# Design review: a nanobody on the helix and strand face of a bleomycin resistance protein

## The covered surface

The binder covers a patch where a helix lies beside a strand. The helix offers acidic, polar and greasy side chains. The strand offers small residues, an aromatic one and exposed backbone, then runs into a loop with another acid. The target is a bacterial bleomycin resistance protein, from a family known for binding the drug and keeping it from its DNA target. The binder is a nanobody, a single antibody domain with three binding loops, CDR1 to CDR3. Everything here, structures and outcomes alike, is computed; no assay stands behind it.

Target sequence: MTQFLCAEPQLYVQDLDRALHFYTVQLGFSAAFVYGEPPFYTQVVRGGARLNLRHEDEPVIEPTRRERESLITATIALDDADALYAEYTAAGVPFAQALREEPWGARTFLVRDPDGNLLLFAGAGRS

Starting binder sequence: DVQLQASGGGSVQAGGSLRLSCVASQNILTFYVMGWYRQVPGSQRERVALISKYGTGYAGSVEGRFTISRDNAKNSIYLQMNNLKPEDSAVYYCRAFGKRSYWGQGTQVTVSS

Predicted complex (target, then binder):
């Protein structure tokens, strides 16, 4: 029986160097590899979270709509959203949404990367 | 192959200073990010300070006390560690993110009370 191991979101960025800085220096991920000549593809990893970053010359989602409708690029599940929020605040991370409690009890915040990708960080509620 | 040589560790009393150096075997401008990690026995390596062409970032526990810098002409990065505390005692590792992730050999820092 084939087992599903995980899913790895594909994010699109217009400047791979800038994205690598953001995800490693500010968000605390590690770069697993950088592929291509010139480079066009990388994977960043933190704990169980794996994100694939691919270079594209143009945005793949219309930017105004992405912002207006809060089109989430990926959700990252956390054991402690409050602790991570404090870490990211100290690092000067730009939040699209400050830490809040959702109607279903989760603790969430949104991070906007330099290319407008919206990352929803979600931890268990405080029930 | 990429080689990173870390040095400058040693023993110091609390409140003292140390400066770590890491020399790369290739032009450090070819790396996207470089920096320092540290490890105490029984724990995973933790991020201390990272540098890229866009700026620097620090772990909260060292902010304001440690400064990362680089000297492109010497293919080196540095970690200036001021106001050292016993909890800063660890093996410090240089790391570079390029085509792959590269680690240097560790250098021991011991801070006595």
């Amino acid at each position: 029986m084939t087992q599903f191991l995980c899913a790895e979101p594909q994010l699109y960025v217009q400047d791979l160097d800038r994205a690598l800085h953001f995800y490693t220096v500010q968000l605390g991920f590690s770069a697993a590899f950088v592929y291509g000549e010139p480079p066009f593809y990388t994977q960043v990893v933190r704990g169980g979270a794996r994100l694939n970053l691919r270079h594209e010359d143009e945005p793949v989602i219309e930017p105004t709509r992405r912002e207006r409708e809060s089109l989430i690029t990926a959700t990252i599940a956390l054991d402690d959203a409050d602790a991570l929020y404090a870490e990211y605040t100290a690092a000067g991370v730009p939040f699209a949404q400050a830490l809040r409690e959702e109607p279903w009890g989760a603790r969430t915040f949104l991070v906007r990367d330099p290319d407008g990708n919206l990352l929803l960080f979600a931890g268990a509620g405080r029930s | 192959d990429v080689q990173l040589q870390a040095s400058g560790g040693g023993s110091v009393q609390a409140g003292g200073s140390l400066r770590l150096s890491c020399v790369a075997s290739q032009n450090i401008l070819t790396f996207y990010v470089m920096g320092w990690y540290r490890q105490v026995p029984g724990s995973q390596r933790e991020r201390v300070a990272l540098i890229s062409k866009y700026g620097t970032g620090y772990a909260g526990s060292v902010e304001g006390r440690f400064t990362i810098s680089r000297d492109n002409a010497k293919n080196s990065i540095y970690l200036q560690m001021n106001n050292l505390k016993p909890e800063d005692s660890a093996v410090y590792y240089c790391r570079a993110f390029g085509k792959r992730s590269y680690w240097g050999q560790g250098t021991q820092v011991t801070v006595s009370s």

Numbering runs sequentially along each chain as shown, not by an antibody scheme.

In the starting model, binder Tyr32 (CDR1) lies against target Asp17, Leu20 and Val34. From CDR2, Leu50 covers target Thr24 and Val25, Ser52 hydrogen-bonds to His21, Lys53 forms a salt bridge with Asp17, and Tyr54 hydrogen-bonds to Asp15 while resting on Asp17, Arg18 and His21. From CDR3, Arg95 hydrogen-bonds to target Ser30 and Phe97 sits on Ala31. Framework Arg47 pairs with target Glu87, although target Arg46, of like charge, is close by. This design is the first incumbent.

## The CDR3 edge and the CDR2 glycines

When K99R is modeled, the complex with the target is predicted to be stabilized, by a plain margin. Lys99 of the binder makes only slight contact with target Val34. Arg99 forms a backbone-to-backbone hydrogen bond with Val34, while its side chain hydrogen-bonds to the backbone of Gly36 and forms a salt bridge with Glu37. Both side chains are positive, so the gain probably reflects arginine's greater capacity for hydrogen bonding beside an acid. The mutant becomes the incumbent.

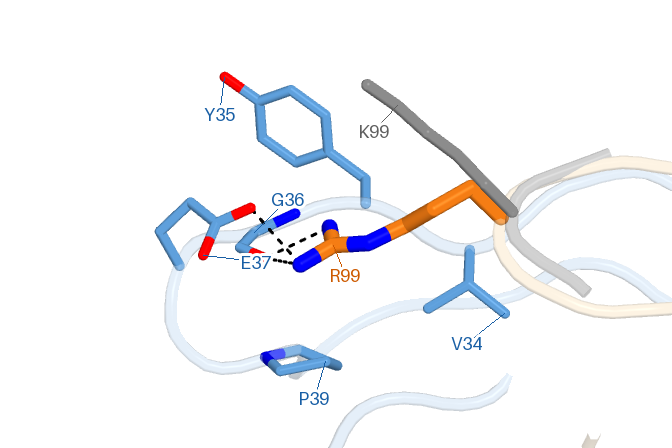
Close-up of K99R, with the old side chain gray, the new one orange, and the target's Val34, Tyr35, Gly36, Glu37 and Pro39 blue. These views use one predicted model apiece and draw its polar contacts as dashes; some don't hold up in repeat predictions, and the text doesn't count them.

Look next at G55L with G57P. Predicted call: binding is greatly reduced. In the incumbent, Gly55 lightly touches target His21 and Gly57 lightly touches Val25. The model finds no dependable placement for the mutant, so its new contacts cannot be read. A likely reason is bulk, since both replacements are larger than glycine where the chains run close. The pair cannot be split, and the incumbent stays.

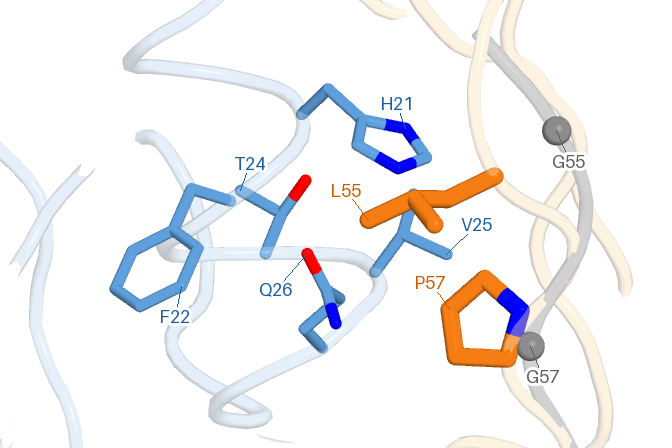
Close-up of G55L and G57P laid onto the earlier design's pose, with the target's His21, Phe22, Thr24, Val25 and Gln26.

## CDR1 and its neighbors

Consider V33F together with F97W. Relative to the incumbent, the predicted affinity of this binder for the target is lowered, and by a lot. Val33 in CDR1 grazes target Leu20, Thr24 and Val25; Phe97 in CDR3 covers Leu20, Ala31, Ala32, Phe33 and Val34. With both mutations, the predicted pose is too uncertain to show what replaces those contacts. Both new side chains are larger, so crowding is a reasonable suspicion, but neither mutation can be blamed alone. The incumbent is kept.

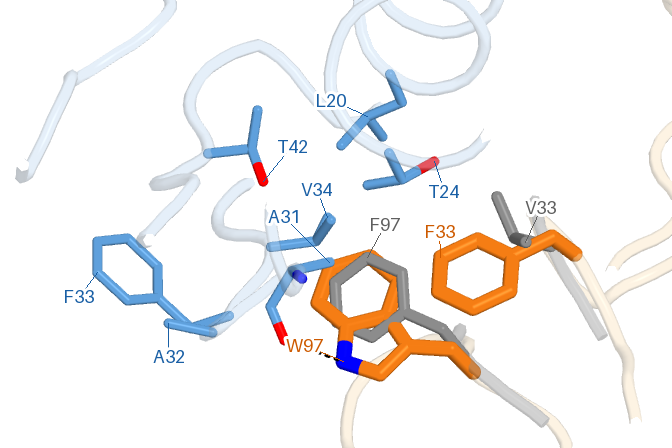
Close-up of V33F and F97W, with the target's Leu20, Thr24, Ala31, Ala32, Phe33, Val34 and Thr42.

Following Y32K and G55Q, the binder–target complex shows severely impaired binding in the prediction. Tyr32 lies over target Asp17, Leu20 and Val34, and Gly55 brushes His21. Neither replacement can be placed with confidence. Lysine could in principle suit the acid at Asp17, but it has no aromatic ring to lay over Leu20 and Val34, which may be the larger loss. G55Q shares the responsibility, and the incumbent is unchanged.

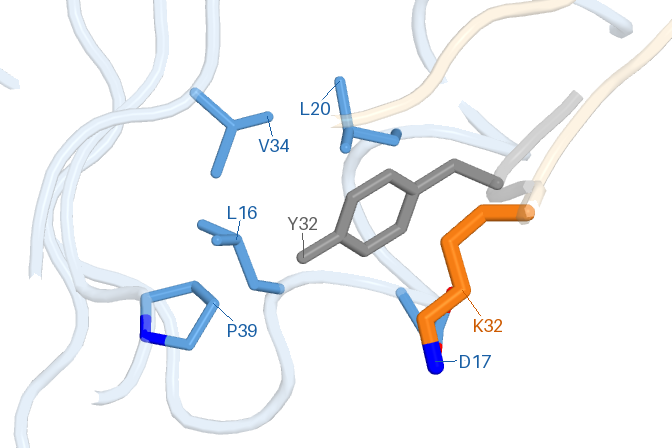
Close-up of Y32K laid onto the earlier design's pose, with the target's Leu16, Asp17, Leu20, Val34 and Pro39.

The binder is altered by Y32F and G57S. Its modeled grip on the target is thereby loosened dramatically. Tyr32 starts from the same contacts with target Asp17, Leu20 and Val34, while Gly57 only skims Val25. The mutant's pose is not reliable enough to trace either new side chain. Phenylalanine differs from tyrosine only by lacking the hydroxyl, so the size of the drop is hard to pin on Y32F, and the contacts leave it unexplained. The mutant is set aside.

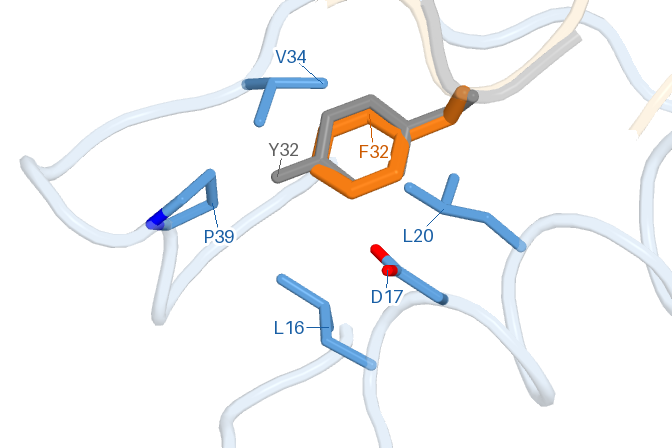
Close-up of Y32F, with the target's Leu16, Asp17, Leu20, Val34 and Pro39.

## CDR2 and CDR3 against the helix and strand

As long as L50R and R100Y are included, the binder is expected to underperform the incumbent by a wide margin. Leu50 in CDR2 covers target Thr24 and Val25; Arg100 in CDR3 makes marginal contact with Ala32. No trustworthy arrangement emerges for the pair. The likelier problem is a charged arginine set against greasy Val25, though R100Y changes charge and shape too and cannot be excluded. The incumbent carries on.

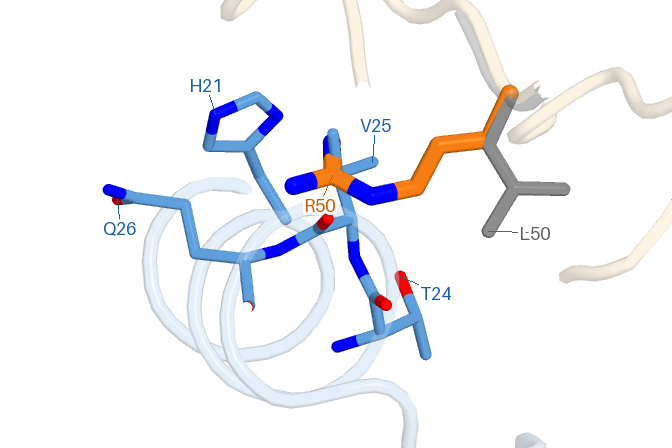
Close-up of L50R laid onto the earlier design's pose, with the target's His21, Thr24, Val25 and Gln26.

When L50R and K53R are modeled, the complex with the target is predicted to be strongly destabilized. Leu50 leaves its place over target Thr24 and Val25, and Lys53 gives up a position where it both rests on Asp17 and forms a salt bridge with it. The new pose is unresolved. K53R keeps the positive charge, so charge alone gives no objection to it; L50R again puts charge where a greasy side chain sat. That is an inference, since the two arrive together. The incumbent holds.

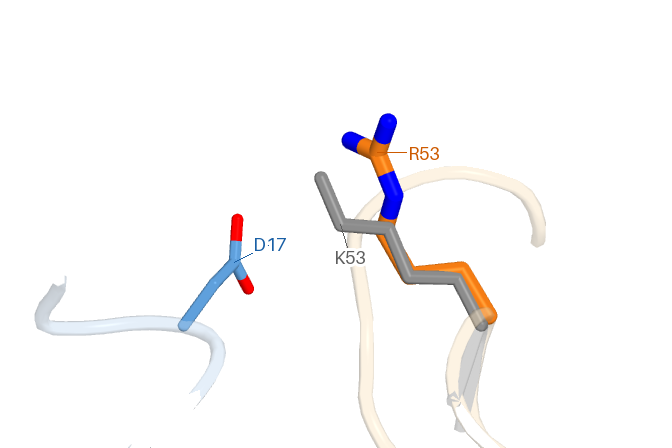
Close-up of K53R laid onto the earlier design's pose, with the target's Asp17.

Look at Y32V with F97L. Predicted call: binding is sharply reduced. Tyr32 covers target Asp17, Leu20 and Val34, and Phe97 reaches Leu20, Ala31, Ala32, Phe33 and Val34. The replacements are greasy too, yet the model does not settle on a pose for them. Both mutations remove an aromatic ring, so lost contact area is a plausible cause, with the shares unknown. The incumbent remains.

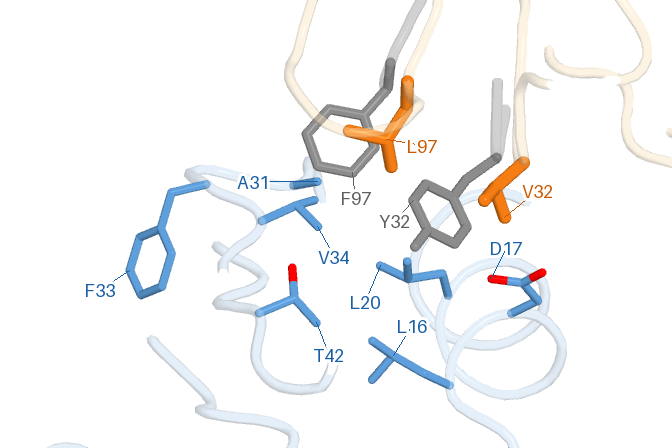
Close-up of Y32V and F97L, with the target's Leu16, Asp17, Leu20, Ala31, Phe33, Val34 and Thr42.

Consider K53S and R99H. Relative to the incumbent, the predicted affinity of this binder for the target is lowered substantially. Lys53 has its salt bridge with target Asp17. Arg99 has its backbone bond with Val34, its side-chain bond to the backbone of Gly36 and its salt bridge with Glu37. How the mutant sits is too uncertain to say which of these survive. Serine carries no charge to answer Asp17, which probably contributes, but the effect of R99H is not separable. The incumbent is retained.

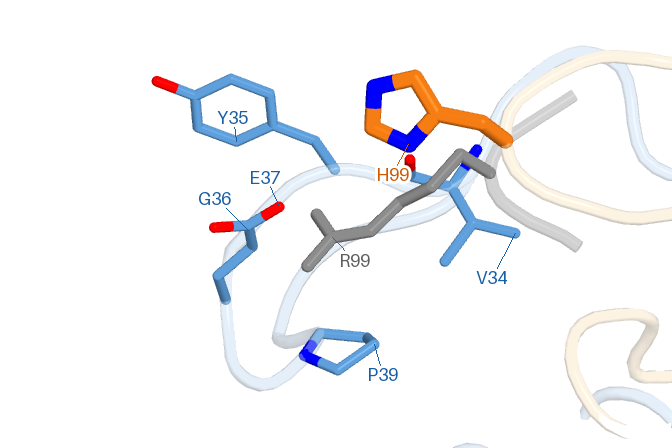
Close-up of R99H, with the target's Val34, Tyr35, Gly36, Glu37 and Pro39.

## Tyr32 and Ser101 beside the strand

Following Y32D, the binder–target complex shows badly impaired binding by prediction. This mutation stands alone, so the effect belongs to position 32. Tyr32 rests on target Asp17, Leu20 and Val34; with aspartate there, the model offers no firm pose. The likely reason is charge: a negative side chain now faces the negative Asp17. The incumbent stays in place.

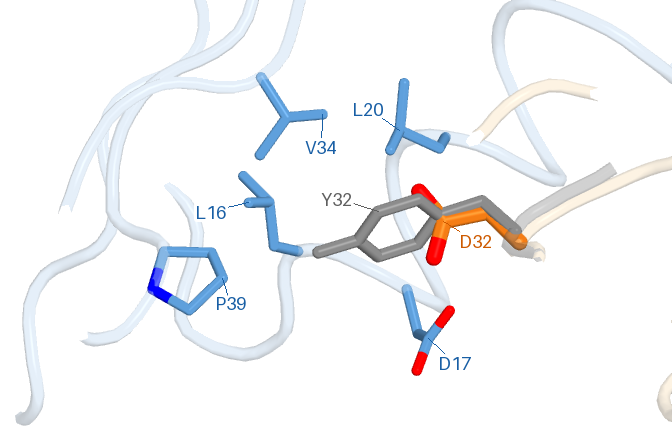
Close-up of Y32D laid onto the earlier design's pose, with the target's Leu16, Asp17, Leu20, Val34 and Pro39.

The binder is altered by Y32F, this time by itself. Its computed grip on the target is thereby loosened, plainly but not drastically. Phe32 keeps the contacts with target Asp17, Leu20 and Val34 and adds Pro39. Elsewhere, Arg95 loses its hydrogen bond to the backbone of Ala31, and Phe97 gives up Leu20 and Ala32 while picking up Ser30. The missing hydroxyl may matter, though no direct bond from it is seen. The earlier pairing with G57S fared worse against this same incumbent, which suggests that G57S adds harm. The incumbent is not replaced.

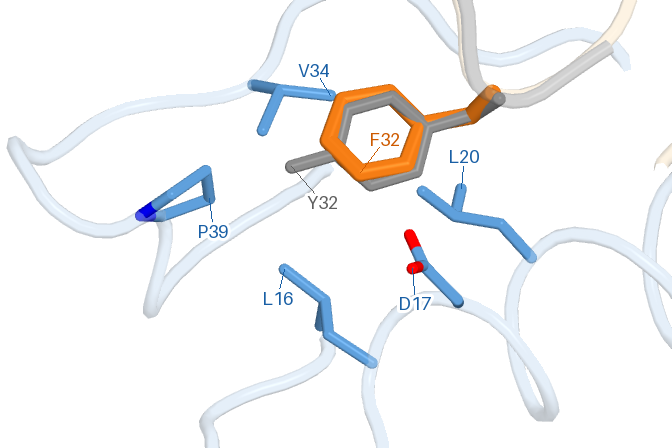
Close-up of Y32F, with the target's Leu16, Asp17, Leu20, Val34 and Pro39.

As long as S101T is included, the binder is predicted to underperform the incumbent, by a plain margin. Ser101 in CDR3 comes only lightly near target Ala31. The side chain of Thr101 hydrogen-bonds to the backbone of Ala31, which looks like a gain, but Arg95 loses its own bond to that backbone. Phe97 also drops Leu20 and Ala32 and gains Ser30. Threonine's extra methyl group may be enough to disturb these neighbors. The incumbent goes forward unchanged.

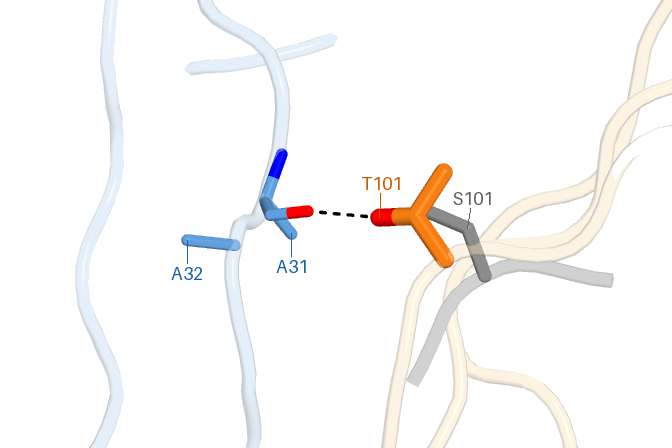
Close-up of S101T, with the target's Ala31 and Ala32.

## Loop residues around Val25, Leu20 and Asp17

When L29S and T56S are modeled, the complex with the target is predicted to be stabilized, by a plain margin. Position 29 in CDR1 has no lasting contact with the target before or after. Position 56 in CDR2 lightly touches target Val25 in both versions. The contacts therefore do not explain the gain, nor do they show which mutation brings it. Both are carried forward in the new incumbent.

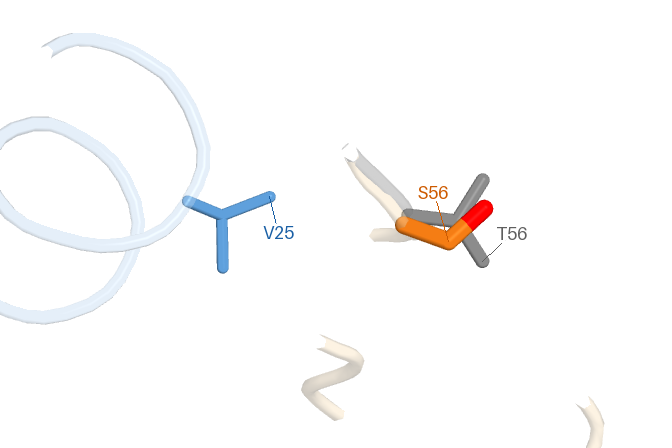
Close-up of T56S, with the target's Val25.

Look at Y32I alone. Predicted call: binding is reduced by a large amount. Tyr32 still lies over target Asp17, Leu20 and Val34 in the new incumbent, and isoleucine leaves the model without a convincing pose. Isoleucine is greasy but has no aromatic ring, so it probably cannot cover the same mixed surface. The incumbent is kept.

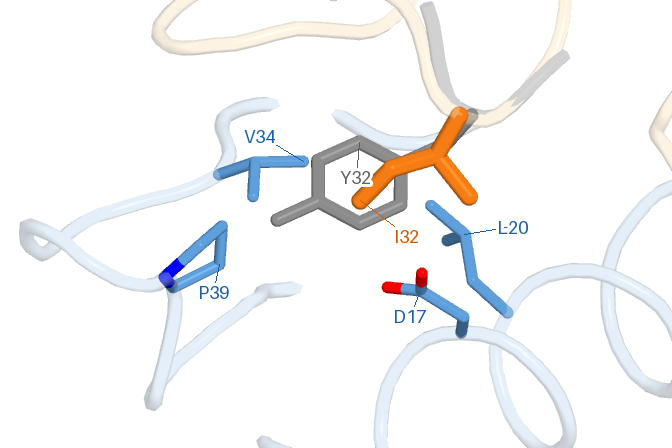
Close-up of Y32I, with the target's Asp17, Leu20, Val34 and Pro39.

Consider K53N with R99N. Relative to the incumbent, the predicted affinity of this binder for the target is lowered, though not severely. Asn53 loses the salt bridge with target Asp17 and has no steady contact. Asn99 keeps the backbone bond with Val34 but loses the side-chain bond to the backbone of Gly36 and the salt bridge with Glu37. Tyr54 gains a hydrogen bond to Asp15 and Phe97 gains Ser30, while Arg95 loses the Ala31 backbone and Phe97 loses Ala32 and Phe33. Neutral asparagine cannot replace either salt bridge, the likely core of the loss. The incumbent stands.

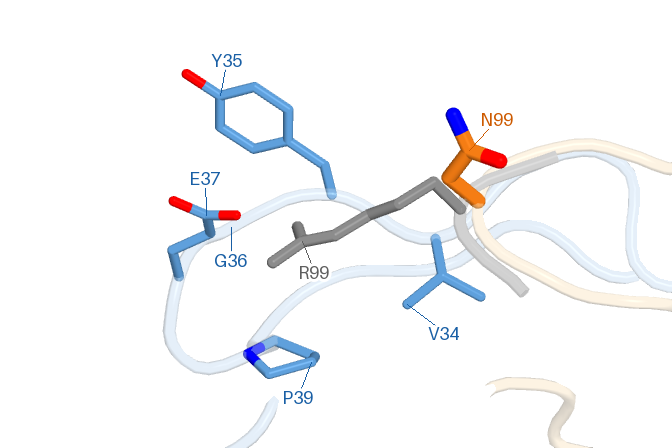
Close-up of R99N, with the target's Val34, Tyr35, Gly36, Glu37 and Pro39.

Following Y32D and R95K, the binder–target complex shows heavily impaired binding in the model. Tyr32 has its usual contacts with target Asp17, Leu20 and Val34, and Arg95 hydrogen-bonds to Ser30 and to the backbone of Ala31. The replacements have no dependable pose. Aspartate opposite Asp17 is probably enough to cause trouble, as Y32D alone also did badly, so R95K remains untested on its own terms. The incumbent is unaffected.

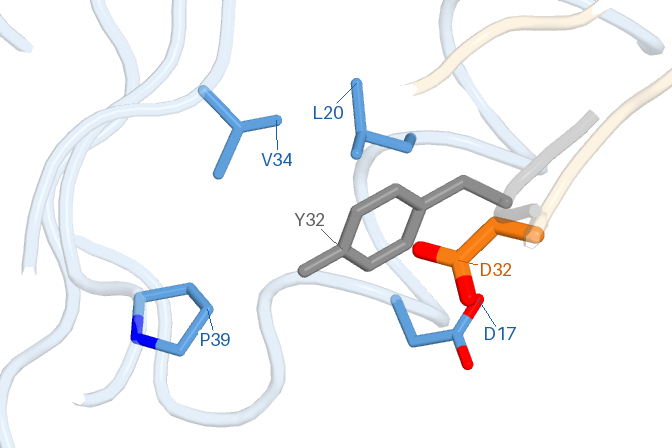
Close-up of Y32D laid onto the earlier design's pose, with the target's Asp17, Leu20, Val34 and Pro39.

The binder is altered by L50G. Its predicted grip on the target is thereby loosened greatly. Leu50 covers target Thr24 and Val25; Gly50 keeps only a faint touch on Val25. Losses spread further: Arg47 moves away from Arg46 but also loses its salt bridge with Glu87, and Arg95 loses its bond to Ser30. Glycine has no side chain to fill the space, which likely starts the slide. The incumbent is retained.

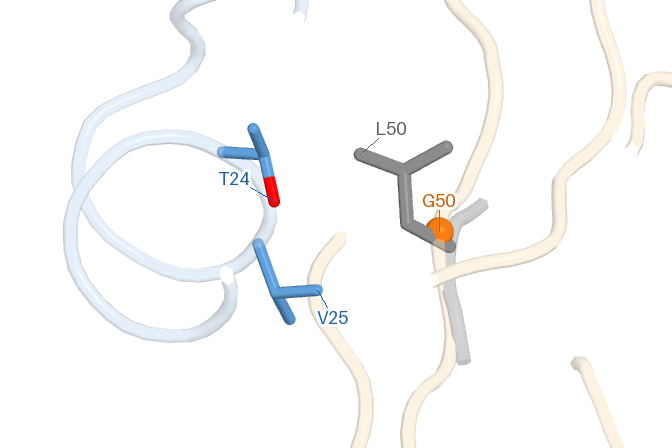
Close-up of L50G, with the target's Thr24 and Val25.

## The assembled interface

The overall best is the incumbent carrying K99R, L29S and T56S. It is predicted to be far better than the starting design, with moderate confidence in its modeled interface.

Final binder sequence: DVQLQASGGGSVQAGGSLRLSCVASQNISTFYVMGWYRQVPGSQRERVALISKYGSGYAGSVEGRFTISRDNAKNSIYLQMNNLKPEDSAVYYCRAFGRRSYWGQGTQVTVSS

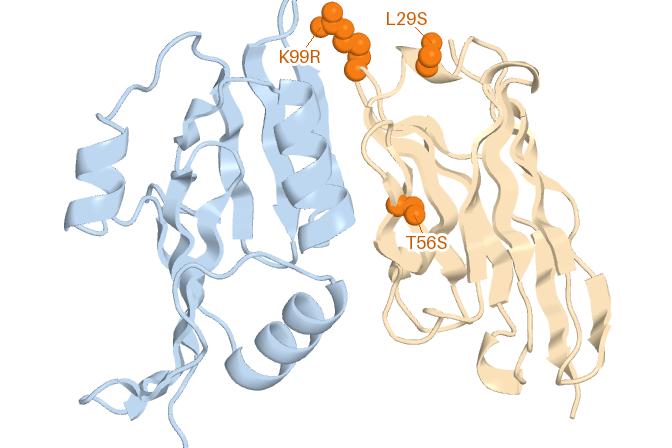
The whole final complex, with the target pale blue, the binder pale orange, and the side chains that differ from the start shown as orange spheres.

## What this target wants from a binder

The predictions favor tyrosine at position 32, over target Asp17, Leu20 and Val34. Phenylalanine costs something even with those contacts kept, while aspartate and isoleucine alone cost much more. Lysine and valine also do badly, but only in pairs.

Position 50 favors a greasy side chain of leucine's size against Thr24 and Val25. Glycine alone leaves the site too empty, and arginine fares poorly in both of its pairings.

The target's acids favor positive partners: Lys53 for Asp17 and Arg99 for Glu37. Arginine over lysine at 99 is a clean comparison. The neutral replacements at 53 were always paired with changes at 99, so their separate costs are unknown, and K53R was seen only beside L50R.

Along the strand, the predictions favor keeping Phe97 over the small residues and Arg95 near Ser30 and Ala31, though neither position was tested alone. Ser101 is preferred to threonine, whose added hydrogen bond does not pay for what shifts around it. Glycine at 55 and 57 looks prudent, with the evidence coming from combinations. Serine at 29 and 56 is favored as a pair, for reasons the contacts do not reveal.

What to avoid, then, is negative charge facing Asp17, charge or empty space over Val25, and a new contact bought by disturbing Arg95 and Phe97.